An arginine juts from a helix of the target, an acylphosphatase from Methylocystaceae, in a highly charged patch that extends onto the neighbouring strands. The binder modelled against this patch is a nanobody.

Target sequence: MRRKALRIIVSGRVQGVGFRAFLAHAAARLELSGFARNRGQDEVETLVAGEATALEDFARLARHGPPGARVESYREEEASAAEAGEAGFVVAPSV

Starting nanobody: QVQLQESGGGLVQPGGSLRLSCAASGSISEGFRMGWYRQTPGNQRELVATISSDGVTLYADSLKGRFTISRENAENTVYLQMNSLKPEDTAIYYCKYVPLGGSISAPDYWGQGTQVTVSS

All structures and outcomes here are computed, and none has been measured in an experiment. Numbering is sequential along each chain and follows no antibody scheme.

That arginine is target Arg60, which, like target Arg63, initially forms a salt bridge with binder Asp108. The binder's CDR3 loop lies along this end of the helix, while CDR2 covers the strand around target Glu76. Every mutation is in the binder, and each mutant is compared with the parent sequence, meaning the best design so far.

What does p.Arg33Tyr+p.Tyr59Phe, in CDR1 and CDR2, do?

Result: Computed binding goes down, and the mutant cannot be placed reliably. Binder Arg33 forms a salt bridge with target Glu76, whereas Tyr59 only grazes target Lys4 and Ala52. Losing the charge pair is the likelier cause, though the mutations are not separated.

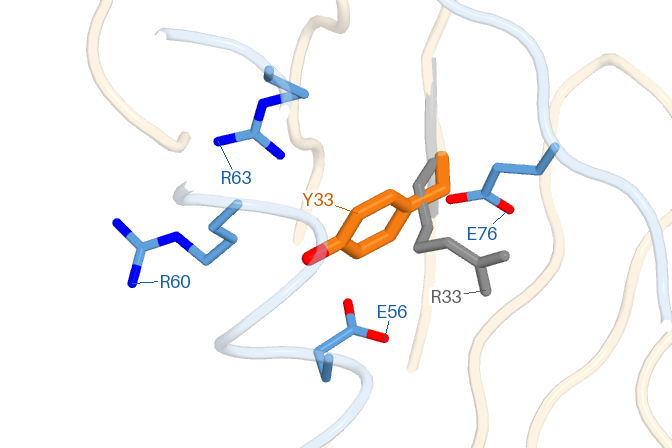
The p.Arg33Tyr mutation is laid onto the parent's pose, old side chain gray and new orange, with target Glu56, Arg60, Arg63 and Glu76 in blue. Throughout, dashed lines are the polar contacts of just the one model drawn; the description keeps to bonds found in a majority of the models.

How does p.Val56Pro+p.Val98Ile, in CDR2 and CDR3, fare?

Result: It is inferior by the score, with no dependable pose. Binder Val56 rests against target Glu76, Glu77 and Glu78, and Val98 against target Arg63. Proline may distort CDR2, or the larger isoleucine may crowd its neighbours.

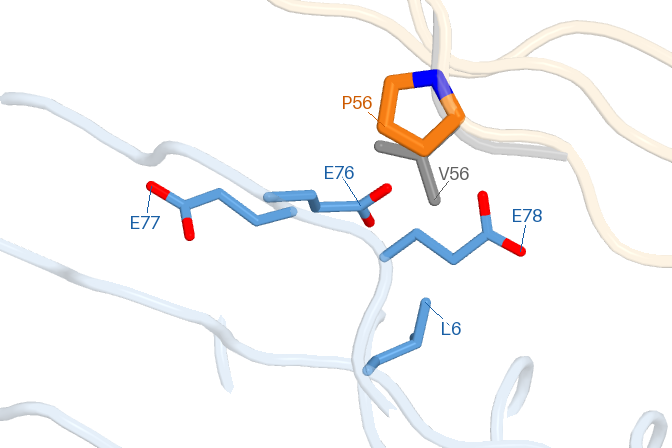
Here p.Val56Pro appears with target Leu6, Glu76, Glu77 and Glu78.

What follows from p.Ala106Arg in CDR3?

Result: Computed binding drops, and the arrangement of the complex becomes uncertain. Ala106 has no consistent target contact, so contacts do not explain this. Added positive charge may be unwelcome in a loop facing the target's arginines.

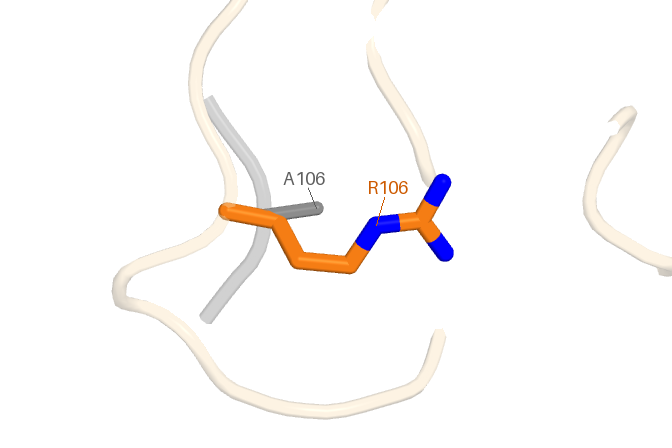
The p.Ala106Arg site is shown, with no target residue near enough to draw.

What about p.Thr50Val+p.Leu100Val, in CDR2 and CDR3?

Result: By the score, this mutant is inferior, and its placement is unreliable. Valine lacks the hydroxyl with which Thr50 can hydrogen-bond to target Glu56. It is also shorter than Leu100, which lies against target Arg63 and Tyr74. Either change could matter.

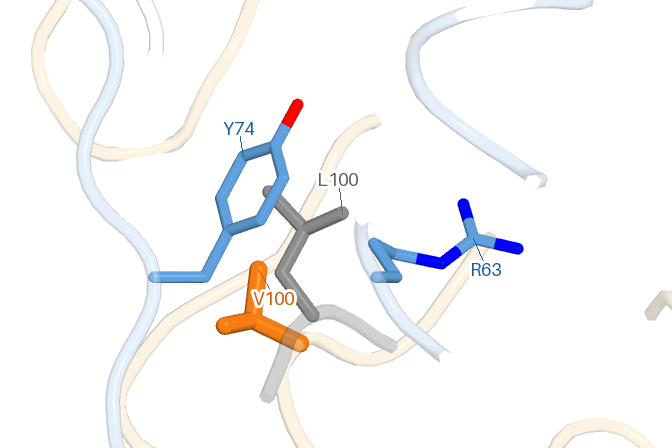
The p.Leu100Val mutation is drawn beside target Arg63 and Tyr74.

How does CDR2 take p.Asp54Ser+p.Val56Phe?

Result: Computed binding falls, leaving no trustworthy pose. Binder Asp54 hydrogen-bonds to the backbone of target Glu76, and serine may not sustain that bond. Phenylalanine may also be too bulky where Val56 meets the same strand.

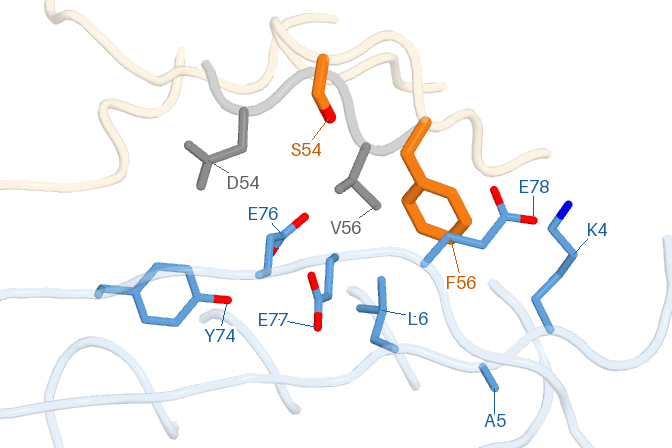
Both p.Asp54Ser and p.Val56Phe appear with target residues including Leu6, Tyr74 and Glu76 to Glu78.

What happens with p.Gly102Arg in CDR3?

Result: The mutant scores as inferior and finds no convincing position. Binder Gly102 and target Val71 share a hydrogen bond between their backbones. Arginine may restrict the loop shape that allows it, or bring unfavourable bulk and charge.

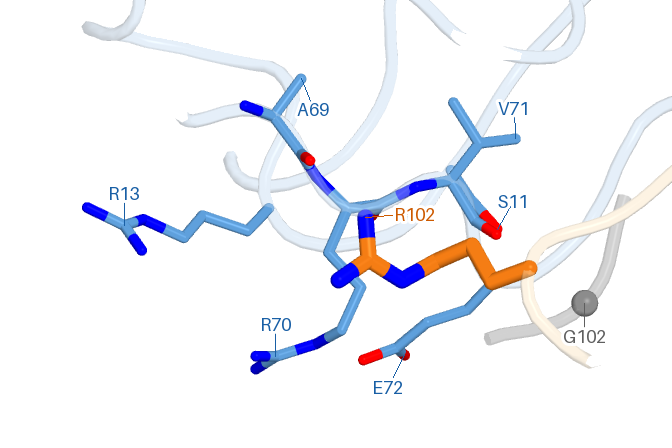
This view shows p.Gly102Arg with target residues including Arg13, Arg70 and Val71.

What is the effect of p.Thr50Lys in CDR2?

Result: Computed binding declines, and the model cannot place the binder with confidence. Thr50 touches and hydrogen-bonds to target Glu56. Lysine could in principle pair with that acid, but its long chain may not fit the space.

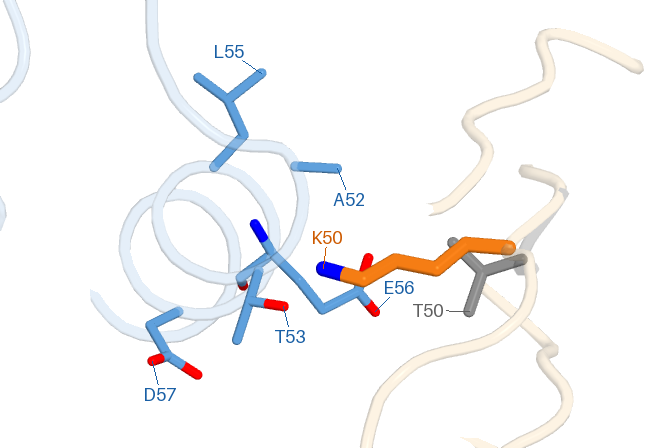
The p.Thr50Lys mutation is shown with target Ala52, Thr53, Leu55, Glu56 and Asp57.

Where does p.Asp108Pro, in CDR3, leave the design?

Result: It is inferior by the score, its pose unresolved. Proline cannot replace the salt bridges from Asp108 to target Arg60 and Arg63, and it may also bend the loop unfavourably.

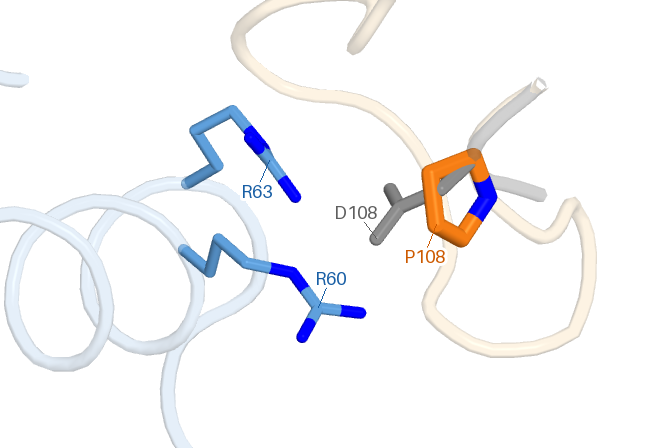
Target Arg60 and Arg63 are drawn beside p.Asp108Pro.

How does p.Val56Ala+p.Gly101Ser, in CDR2 and CDR3, compare?

Result: Computed binding goes down, with no reliable complex to inspect. Alanine offers less surface than Val56 to target Glu76 through Glu78. Gly101 only brushes target Arg63, Val71 and Tyr74, but its flexibility may matter, so neither mutation can be singled out.

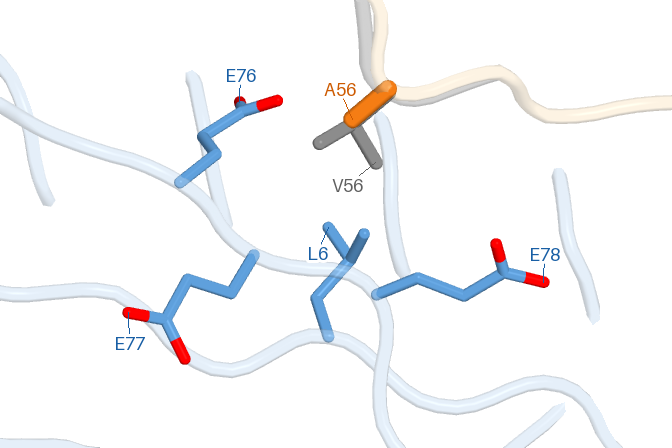
The p.Val56Ala site appears with target Leu6 and Glu76 to Glu78.

What comes of p.Ser103Asp+p.Ile104Leu, adjacent in CDR3?

Result: Computed binding goes up greatly, and this mutant becomes the parent sequence. Ser103 only skims target Val71, and Asp103 has no steady partner. Ile104 has none either, but Leu104 settles against target Arg60 and Leu61.

The pose shifts as well. In the binder's framework, Tyr37 now touches target Thr53 and hydrogen-bonds to target Glu56, and Leu47 meets target Lys4. Binder Thr50 lets go of Glu56, and binder Leu58 leaves target Leu55. Leucine's branching may fit the helix better, and aspartate may suit the positive charge nearby, but the gain belongs to the pair.

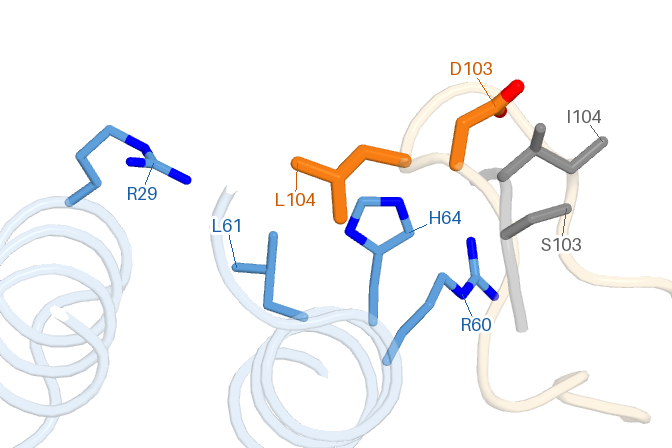
The p.Ser103Asp+p.Ile104Leu pair is shown with target Arg29, Arg60, Leu61 and His64.

What does p.Leu100Asp do in CDR3 of this parent sequence?

Result: The score marks it as inferior. Leu100 nestles among target Ala59, Arg60, Arg63 and Tyr74, whereas Asp100 touches and hydrogen-bonds to target His64. Among other shifts, binder Asp54 trades its bond to the target Glu76 backbone for a salt bridge with target Arg63. The new polar contacts apparently do not repay the lost packing.

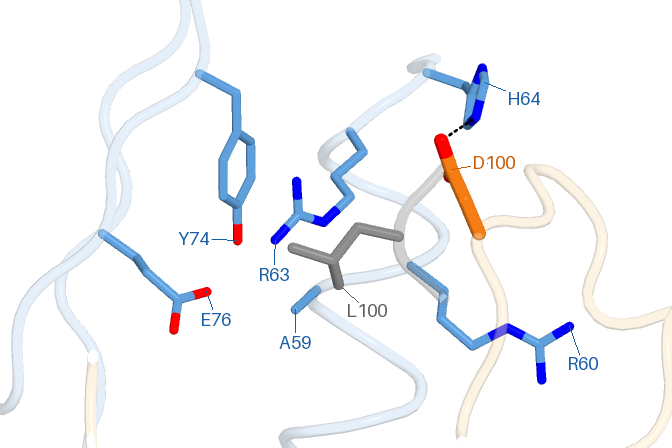
Here p.Leu100Asp is drawn with target Ala59, Arg60, Arg63, His64, Tyr74 and Glu76.

And p.Tyr59Phe+p.Val98His, in CDR2 and CDR3?

Result: Computed binding is about level, so the parent sequence stays. Phe59 keeps the hydrogen bond to target Lys4, which uses the binder's backbone and needs no hydroxyl. His98 retains valine's contact with target Glu56, bonds to that residue's backbone and reaches target Arg60, without evident net benefit.

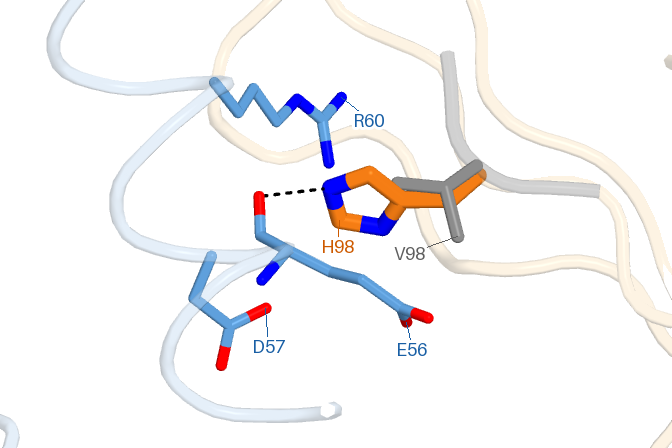
The p.Val98His mutation appears with target Glu56, Asp57 and Arg60.

How does p.Ala106Asp, in CDR3, turn out?

Result: It roughly ties by the score and is not carried forward. In the shifted pose, the backbone of binder residue 106 hydrogen-bonds to target Arg60, whether the side chain is alanine or aspartate.

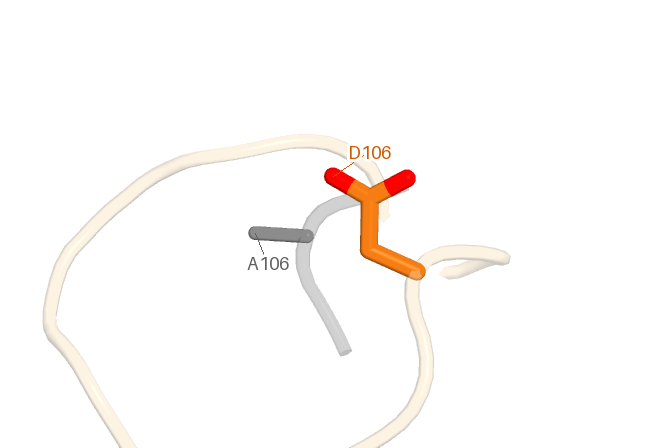
The p.Ala106Asp site is shown without target residues, none being close enough.

What does p.Asp54Asn do in CDR2?

Result: Computed binding goes down steeply, and no dependable pose emerges. Binder Asp54 hydrogen-bonds to the backbone of target Glu76. Asparagine is nearly the same size but neutral, and it swaps an acceptor oxygen for a donor group, which suggests that the carboxylate itself matters.

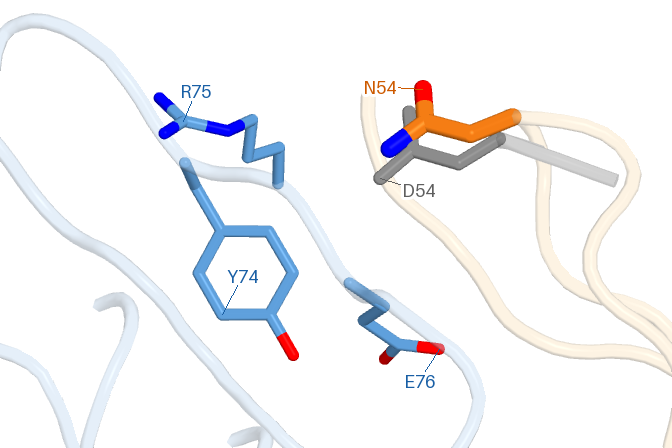
The p.Asp54Asn mutation is drawn with target Tyr74, Arg75 and Glu76.

What happens with p.Ala106Glu in CDR3?

Result: This mutant is superior by the score and becomes the parent sequence. The backbone bond to target Arg60 persists. Binder Val98 gains contact with Arg60, while the backbones of Leu100 and Gly102 gain hydrogen bonds to target Arg63 and His64, respectively. Since aspartate here makes little difference, charge alone seems insufficient. Glutamate's extra length may help CDR3 settle, although no direct side-chain contact explains it.

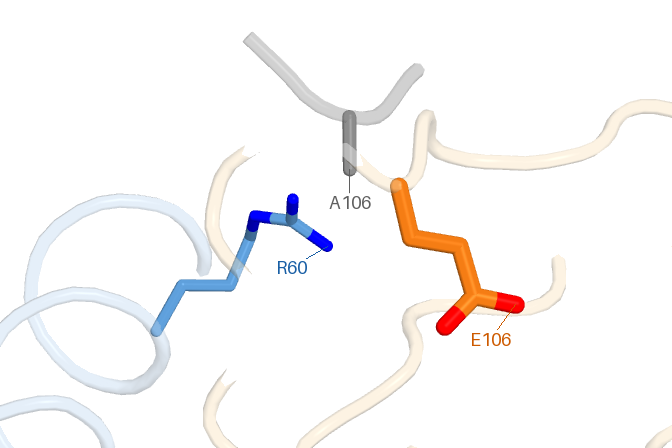
Target Arg60 appears beside p.Ala106Glu.

How does p.Leu100Arg+p.Leu104Gly, both in CDR3, fare?

Result: It is far inferior by the score, and its position on the target is uncertain. Binder Leu100 lies against target Ala59, Arg60 and Tyr74, and binder Leu104 against target Arg60, Leu61 and His64. Arginine would bring positive charge beside the target's arginines, while glycine removes a packing side chain altogether. Either or both could account for the drop.

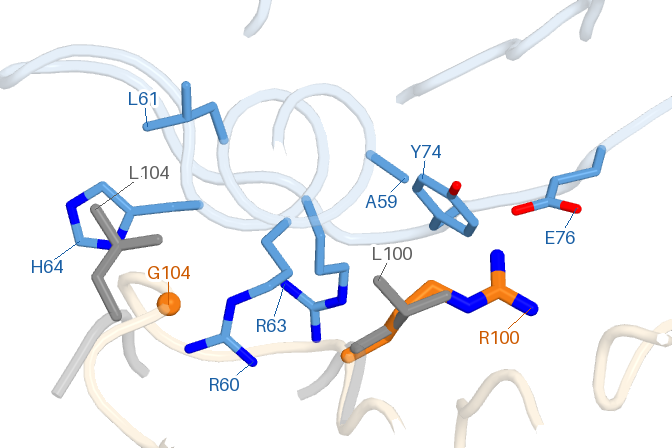
The p.Leu100Arg+p.Leu104Gly pair is shown with target residues including Arg60, Leu61, Arg63, His64 and Tyr74.

The best design overall carries p.Ser103Asp+p.Ile104Leu+p.Ala106Glu. It is far superior to the starting nanobody by the score, and its interface is predicted with confidence.

Final nanobody: QVQLQESGGGLVQPGGSLRLSCAASGSISEGFRMGWYRQTPGNQRELVATISSDGVTLYADSLKGRFTISRENAENTVYLQMNSLKPEDTAIYYCKYVPLGGDLSEPDYWGQGTQVTVSS

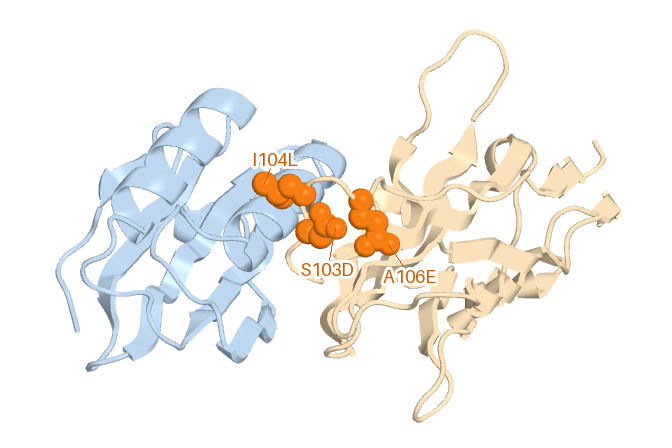
The whole final complex is shown with the target pale blue, the binder pale orange and the side chains that differ from the start as orange spheres.

What does this target want from a binder?

Along the helix, the predictions favour a CDR3 that surrounds target Arg60. Binder leucines at 100 and 104 supply nonpolar packing, Asp108 supplies a salt bridge, and the backbones of Pro99, Leu104 and Glu106 add hydrogen bonds. Glutamate is the best residue tried at 106, while aspartate at 103 is supported only together with Leu104. Nearby, target Glu56 takes a hydrogen bond from binder Tyr37 and a salt bridge from binder Lys96.

On the strands, the predictions favour aspartate at binder position 54, where even asparagine is a poor substitute. They also support keeping the positive Arg33 opposite target Glu76 and the compact Val56 beside it, though both are mutated only in pairs. Binder Asp61 pairs with target Lys4, and binder positions 59 and 98 tolerate phenylalanine and histidine together. The predictions argue against adding arginine to CDR3, shrinking or charging its leucines, and putting proline in place of the binder's Val56 or Asp108.